Researcher: The target is a CaiF/GrlA family transcriptional regulator from Salmonella enterica: MDTSFRRRQPGAHVVPDILQEAPYRNLPLHMLVAWWVYRQTSPVSVREVSEAFHISARRAGDLLLYLMNSVSHVQCTRVWQAIPGGGRRRVWTVLR

The starting design is this 64-residue minibinder: HNAAPSDGNPTPRERRMARMFARMIIDYGRKQGKSPAAIRAQVKAVLGDVFSPSLLDRTIDELQ

Modelled complex:
């Protein structure tokens, strides 16, 4: 019963439907997150990554930090984005 | 050196981003034991709806 599903469902992650197609299969989750963030028209929050990939906010945040800090050729960075009402939220983008 | 018409004159940013993502896929594919042809096919399939085929081919050639 508990067969490995690493190849189809590595750990506790699910990817957006388009990223489940053949050319995206077998790519590690951090690459898929980087590619997905790059394709967004605006910077994204940890929550948006969490929702798109069906992973916890903690895991989404850890992946974004990993991309920013440890995958040096990926220029993933975080910035503050002003929101209506005067507050700010933390958002992420892939630069350059 | 001219790219395809849709790629006309890629910006430095476009070249850098294509190189960055192609490098990730190539490095991972090599670790997985994939052939160079299979890696090229995957790079073009994954990145091809954002970057032109000519830019991707040039980028892959430069990285291999």
């Amino acid at each position: 019963m508990d067969t490995s599903f690493r190849r189809r469902q590595p750990g506790a992650h699910v990817v957006p439907d388009i990223l489940q197609e053949a050319p995206y299969r077998n790519l590690p989750l951090h690459m898929l997150v980087a590619w997905w963030v790059y394709r967004q028209t605006s910077p994204v929050s940890v929550r948006e990554v969490s929702e798109a990939f069906h992973i916890s906010a903690r895991r989404a945040g850890d992946l974004l930090l990993y991309l920013m800090n440890s995958v040096s050729h990926v220029q993933c960075t975080r910035v503050w984005q002003a929101i209506p009402g005067g507050g700010r939220r933390r958002v992420w983008t892939v630069l350059r | 050196h001219n790219a395809a018409p849709s790629d006309g004159n890629p910006t430095p940013r476009e070249r850098r981003m294509a190189r960055m993502f192609a490098r990730m896929i190539i490095d991972y594919g090599r670790k997985q034991g994939k052939s160079p042809a299979a890696i090229r096919a995957q790079v073009k399939a994954v990145l091809g709806d954002v970057f032109s085929p000519s830019l991707l081919d040039r980028t892959i050639d430069e990285l291999q």

Where do they meet?

Modeller: The target offers a largely hydrophobic helical surface made of Pro23, Tyr24, Met31, Ala34, Trp35 and Tyr38, with Arg39 alongside. Its loops add Leu27, Pro28, His73, Val74, Leu95 and Arg96. The binder meets this with its first two helices and the loop after them. All the structures and effects on binding here are computed predictions, not measurements.

Researcher: Might the binder's R23D+Q42G variant be expected to bind more poorly?

Modeller: Yes, far more poorly, and no reliable complex emerges. In the starting binder, Arg23 lies against target His73, and Gln42 hydrogen-bonds to the backbone of target Pro23. Aspartate reverses a charge, while glycine removes a side chain and tends to loosen helices. Either could be responsible.

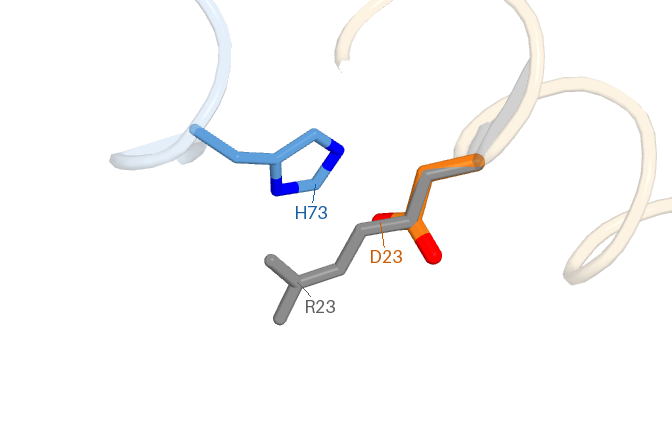
R23D laid onto the earlier pose near target His73, with the old side chain gray, the new one orange and target residues blue. Here and below, any dashes link polar atoms that lie close in one sampled model; some don't hold up in repeat predictions, and the text doesn't count them.

Researcher: I'm thinking about M20L. Worth it?

Modeller: Probably, yes. A gain in binding is predicted, making this the best design so far. On the first helix, Met20 touches target His73 and Val74, whereas leucine keeps only His73. The contacts don't explain the gain, though a less flexible hydrophobic side chain may cost less to hold in place.

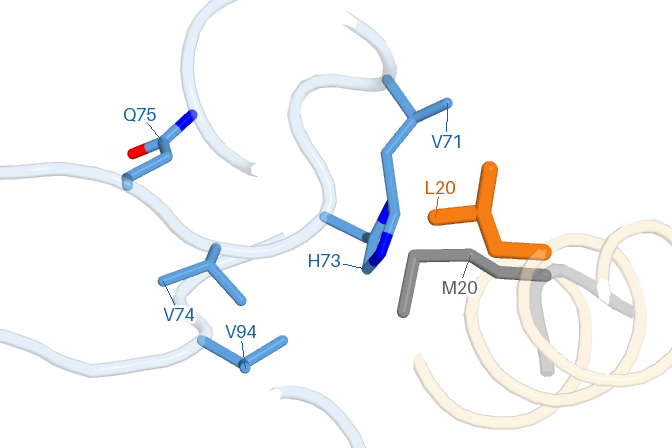
M20L beside target His73 and Val74.

Researcher: What is your verdict on I25V+L47F: a help, a hindrance or neither?

Modeller: A large predicted hindrance. Shortening Ile25 in the first helix trades contact with target Met31 for Leu27. In the second helix, the bulkier Phe47 meets target Trp35 as leucine does. Binder Arg16 also loses a hydrogen bond to the backbone of target Arg96. The two replacements can't be judged separately.

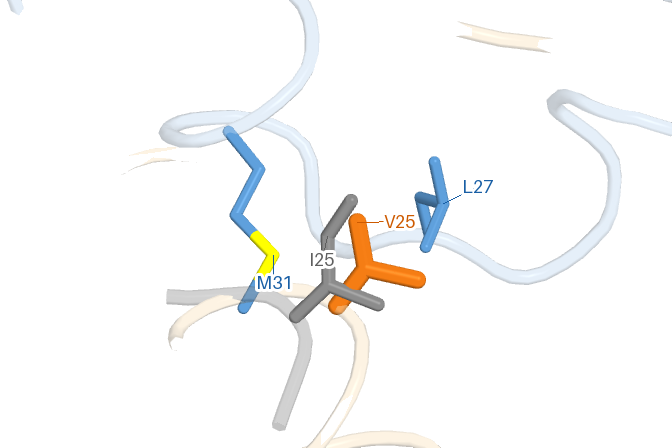
I25V with target Leu27 and Met31.

Researcher: Would you expect R13H+L20M+L47Q to weaken binding?

Modeller: Yes, much poorer binding is expected. His13 keeps arginine's contact with target Arg96 and adds a hydrogen bond to the backbone of target Leu95, but binder Arg16 again loses its bond. Met20 undoes the earlier gain, and Gln47 puts a polar amide against target Trp35, plausibly a poor substitute for leucine.

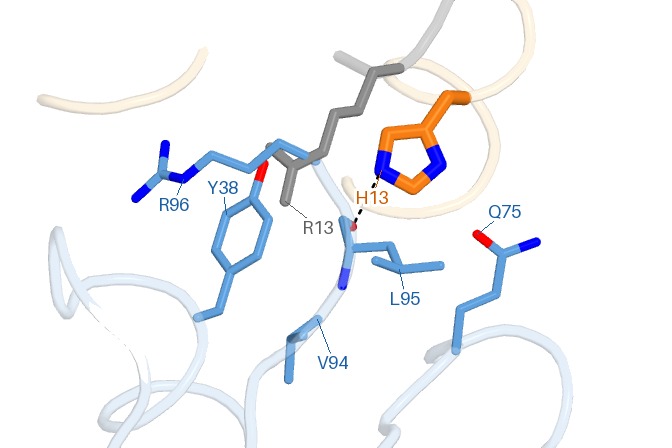
R13H near target Leu95 and Arg96.

Researcher: Is Q42R+D49E+V50D worth making?

Modeller: Probably not; predicted binding falls sharply, with no dependable placement of the binder. The replacements alter Gln42, which bonds to target Pro23 and touches Leu27, and Asp49, which only grazes target Tyr24 and Arg39. They also put a charge where Val50 rests on target Trp35, perhaps an unwelcome one.

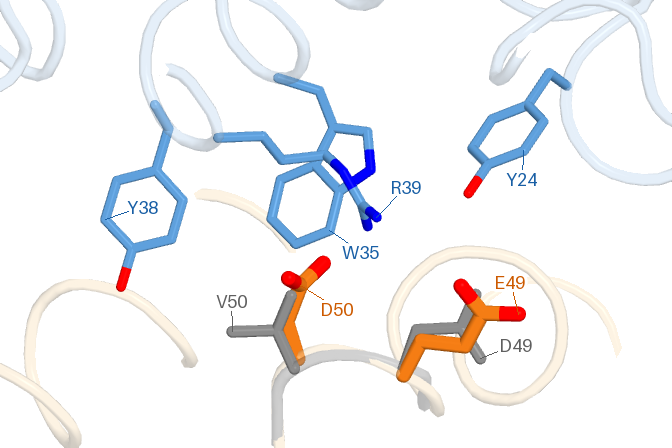
V50D and D49E laid onto the earlier pose near target Trp35 and Arg39.

Researcher: Does F21E help, hinder or neither?

Modeller: It hinders greatly in the prediction, leaving the binder's position uncertain. Phe21, on the first helix, nestles among target Ala34, Trp35 and Tyr38. Glutamate would remove that aromatic surface and bring a charge into hydrophobic surroundings, which probably explains the loss.

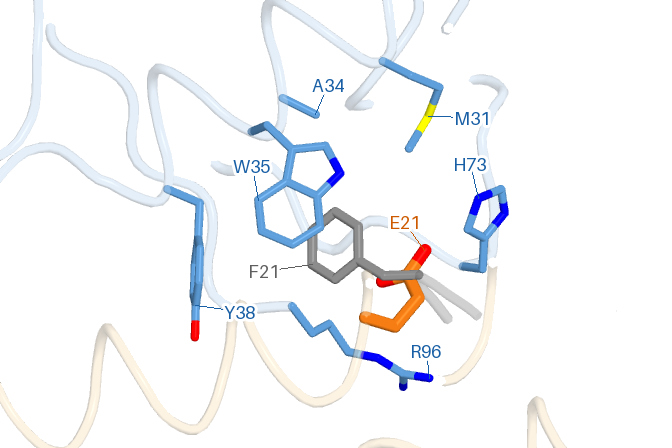
F21E among target Ala34, Trp35 and Tyr38.

Researcher: Might V50R be expected to bind more poorly?

Modeller: No; it should bind better, and it joins Leu20 in the best design so far. In the binder's loop, arginine keeps valine's contact with target Trp35 and also reaches target Arg39, despite their like charges. Its long chain and flat, positive tip may suit the tryptophan ring. Binder Phe21 gains target Val74, although Arg13 and Arg16 let go of target Arg96.

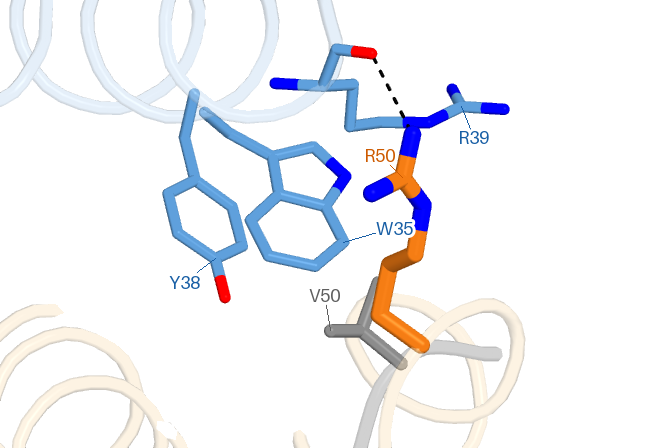
V50R beside target Trp35 and Arg39.

Researcher: How about Y28W?

Modeller: Probably not worth it here; binding is predicted to fall. On the first helix, tryptophan keeps tyrosine's contacts with target Leu27 and Pro28 and hydrogen-bonds to the backbone of target Asn26. But binder Met17, Phe21 and Met24 lose target Val94, Val74 and His73, respectively. The larger ring may nudge the helix.

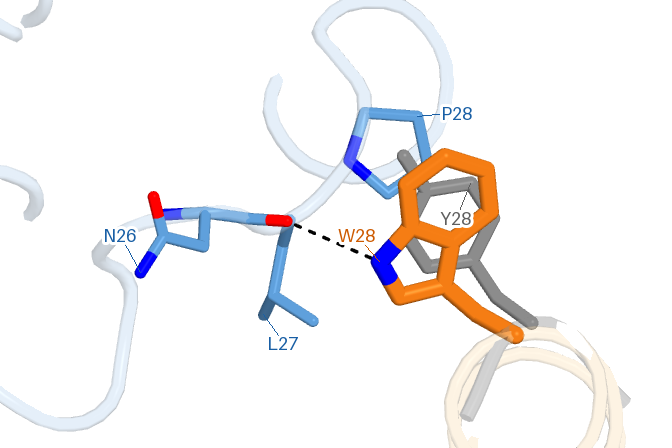
Y28W with target Asn26, Leu27 and Pro28.

Researcher: And your verdict on D49E?

Modeller: A predicted hindrance. Both acids form a salt bridge from the binder's loop to target Arg39, so the extra length adds no partner, while binder Phe21 loses target Val74. The shorter aspartate may hold the bridge in a better position.

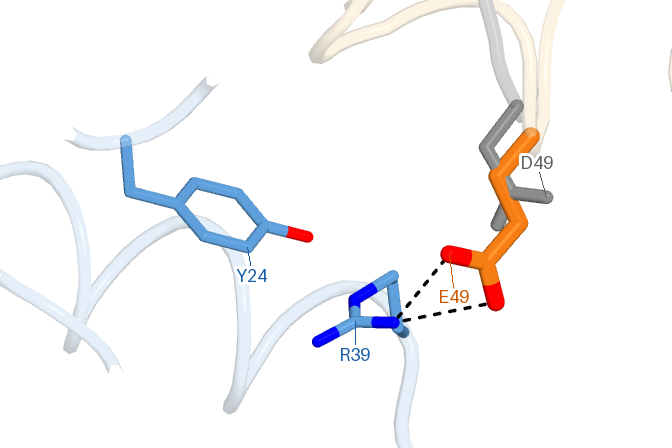
D49E near target Tyr24 and Arg39.

Researcher: Should A45L+D49N+R50P bind more poorly?

Modeller: Yes, far poorer binding is expected. Leu45 touches target Pro23 as alanine does. Neutral Asn49 gives up the salt bridge to target Arg39, and Pro50 retains only target Trp35. Binder Phe21, Met24 and Val46 shed contacts too. Losing the loop's hold on target Arg39 is a plausible contributor.

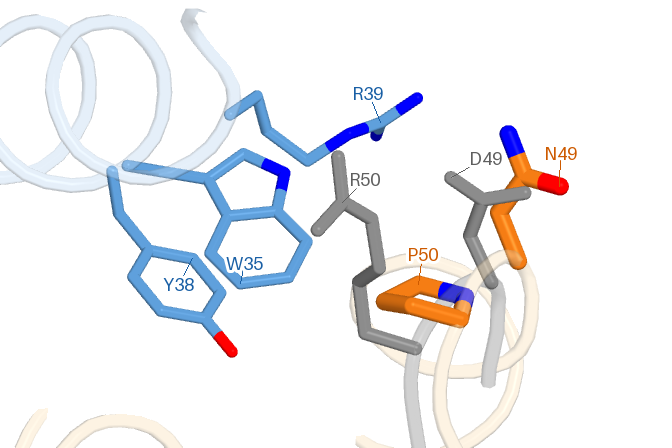
R50P and D49N near target Trp35 and Arg39.

Researcher: I'm considering F21L+Q42A+F51N. Worth it?

Modeller: Probably not; a large drop in binding is predicted, and the binder shifts. Leu21 keeps target Ala34, Trp35 and Tyr38 but misses Val74. Ala42 touches target Pro23 and Tyr24 without glutamine's hydrogen bond. In the loop, Asn51 swaps phenylalanine's packing against target Trp35 and Tyr38 for a hydrogen bond to Tyr38. The lost aromatic surface may matter most.

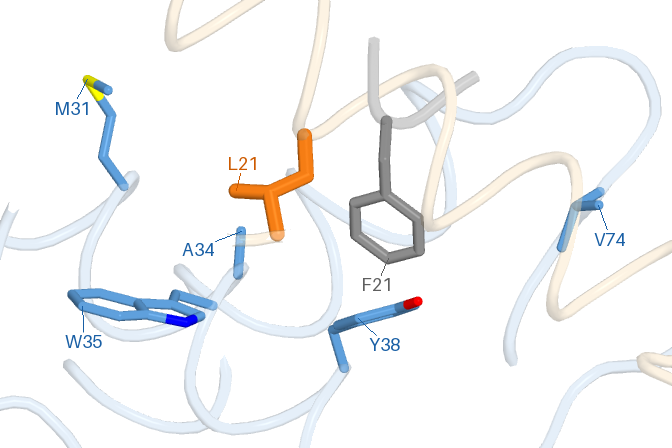
F21L among target Ala34, Trp35, Tyr38 and Val74.

Researcher: Is K34Y a help or a hindrance?

Modeller: A large hindrance, as modelled. Lys34, in the loop between the binder's first two helices, has no lasting target contact, and tyrosine only brushes target Asn26. Binder Met17, Phe21 and Met24 lose target Val94, Val74 and His73, so the effect appears indirect.

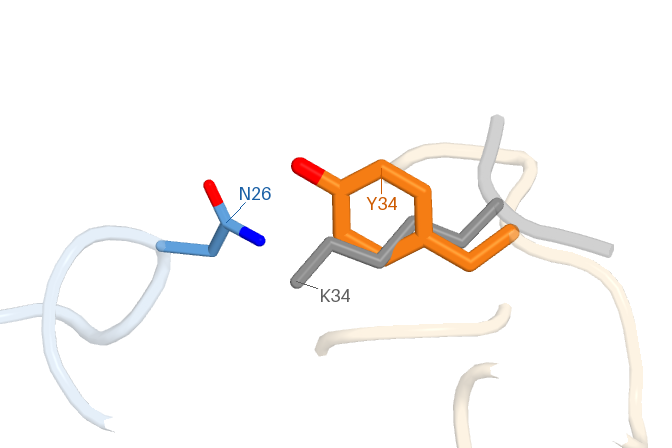
K34Y near target Asn26.

Researcher: Might Q42I+D49E weaken binding?

Modeller: Yes, it is expected to be much weaker. Isoleucine cannot make glutamine's hydrogen bond to target Pro23, and it loses target Leu27. Glu49 keeps the salt bridge, but is already unfavorable alone, so isoleucine's share is unclear.

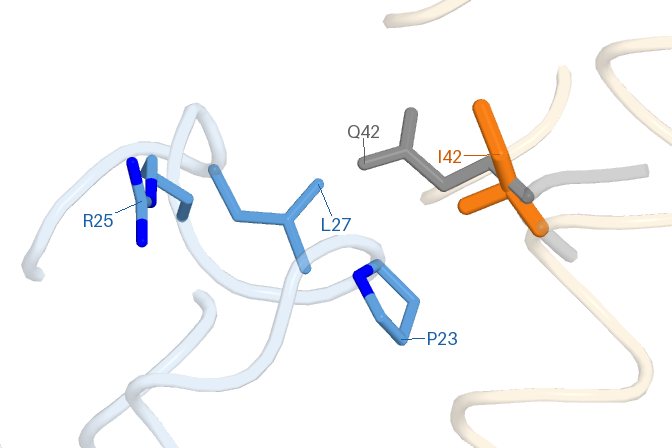
Q42I near target Pro23 and Leu27.

Researcher: Would L20F+R50M be worthwhile?

Modeller: Probably not; predicted binding drops steeply, without a trustworthy complex. Phenylalanine might crowd the spot where Leu20 now meets target Val74. Methionine removes the positive tip of Arg50 beside target Trp35 and Arg39. Either could be the cause.

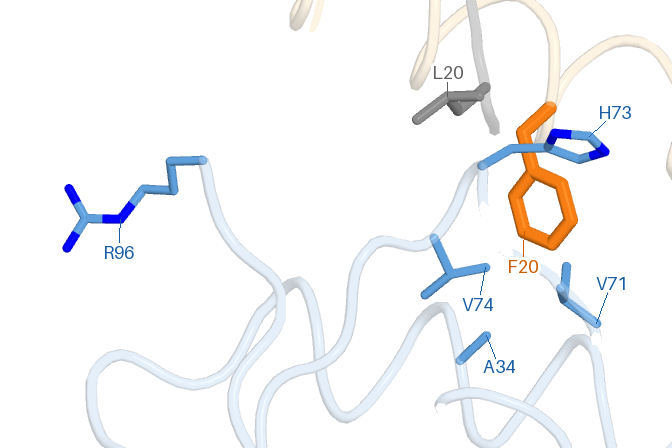
L20F near target His73 and Val74.

Researcher: What is your verdict on L20M alone?

Modeller: A predicted hindrance, matching the earlier comparison. Methionine adds target His73 to leucine's contact with Val74, but binder Arg13 and Met17 lose target Val94, and Phe21 loses Val74. A residue can touch more while its neighbors fit less well.

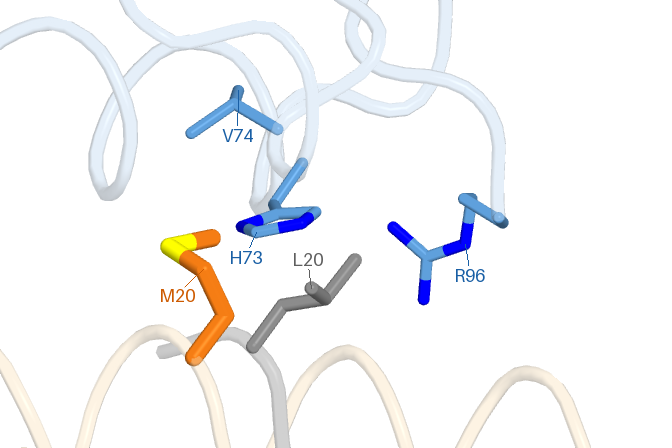
L20M beside target His73 and Val74.

Researcher: Might R50E be expected to bind more poorly?

Modeller: Yes, far more poorly. Glutamate still touches target Trp35 and Arg39, and even turns a like-charge pairing into a salt bridge. However, binder Met17 loses target Val94 and Phe21 loses Val74. Perhaps an acid is a poor fit beside both the tryptophan ring and binder Asp49.

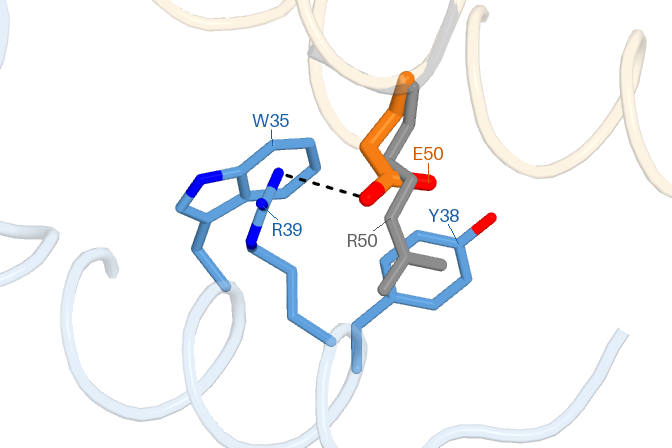
R50E beside target Trp35 and Arg39.

Researcher: I'm thinking about R23H. Worth it?

Modeller: Probably not; a large loss of binding is predicted, with no convincing pose. Binder Arg23 has no persistent target contact in the best design so far, so contacts don't explain this. Arginine may support the first helix better than histidine does.

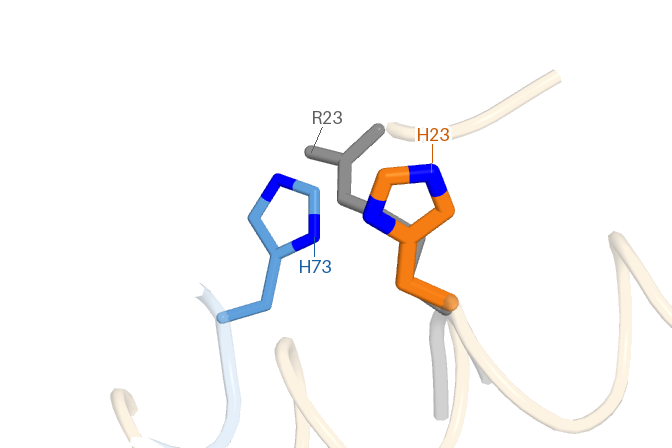
R23H near target His73.

Researcher: Would R13E+Y28W help, hinder or neither?

Modeller: It is predicted to help, and becomes the best design so far. Glu13 trades arginine's bond to the backbone of target Val94 for one to target Tyr38, and lies against target Arg96, where a negative charge may be welcome. Trp28 again bonds to target Asn26. Binder Arg16 and Gln42 gain hydrogen bonds to the target's backbone. Since Y28W alone is unfavorable, the gain probably depends on Glu13, alone or in partnership.

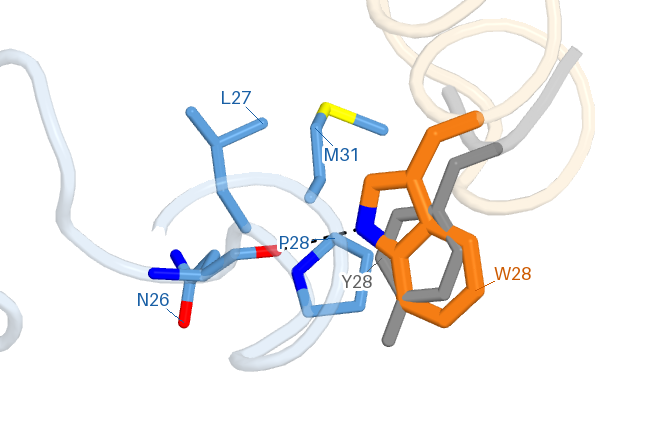
Y28W with target Asn26, Leu27, Pro28 and Met31.

Researcher: Might L20M+K34Y+Q42I be expected to bind more poorly?

Modeller: No; it should bind better, and the replacements stay. Met20 loosens leucine's contact with target His73 and Val74, and Tyr34, like lysine, only skims the target. Ile42 exchanges glutamine's backbone hydrogen bonds for packing against target Tyr24. Binder Phe21 gains target Val74 and Val94, and Arg23 regains His73. Each replacement appears earlier in a losing design, so context evidently matters, and none can take the credit alone.

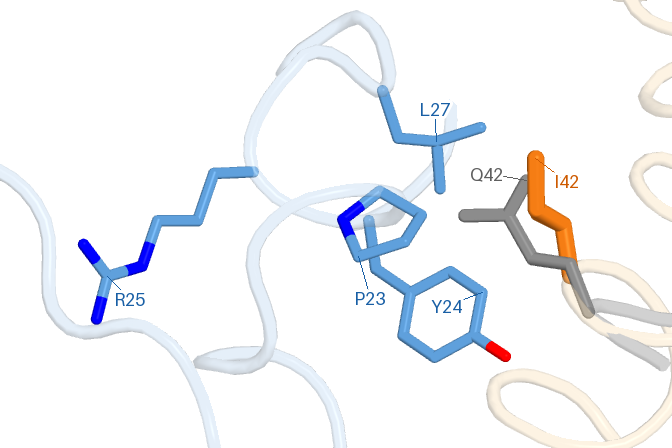
Q42I near target Pro23, Tyr24, Arg25 and Leu27.

Researcher: Which design is best overall?

Modeller: That one, with a confidently modelled interface and far better predicted binding than the start. It carries R13E+Y28W+K34Y+Q42I+V50R, with position 20 back to methionine: HNAAPSDGNPTPEERRMARMFARMIIDWGRKQGYSPAAIRAIVKAVLGDRFSPSLLDRTIDELQ

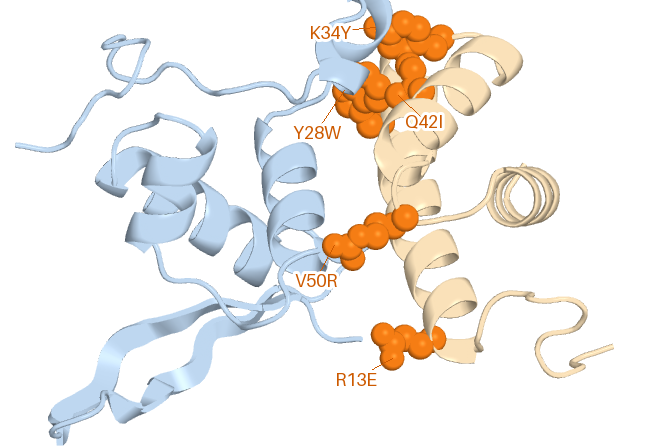
The final complex, with the target pale blue, the binder pale orange and side chains that differ from the start as orange spheres.

Researcher: So what does this target want from a binder?

Modeller: The predictions favor a hydrophobic center, with binder Phe21 among target Ala34, Trp35 and Tyr38, Met24 on target Met31, and Val46, Leu47 and Phe51 around target Trp35. Beside target Arg39, they favor a short acid at binder position 49 and arginine at 50. At the edges, they favor Glu13 near target Arg96 together with Trp28 over target Leu27 and Pro28, and Ile42 against target Tyr24 when accompanied by Met20 and Tyr34.

They argue against an acid at binder position 21 or 50, lengthening Asp49 and replacing Arg23. Polar replacements at 47 and 51 also look risky, though they appear only in combinations. A new hydrogen bond or salt bridge is no guarantee of better predicted binding, particularly when packing slips elsewhere.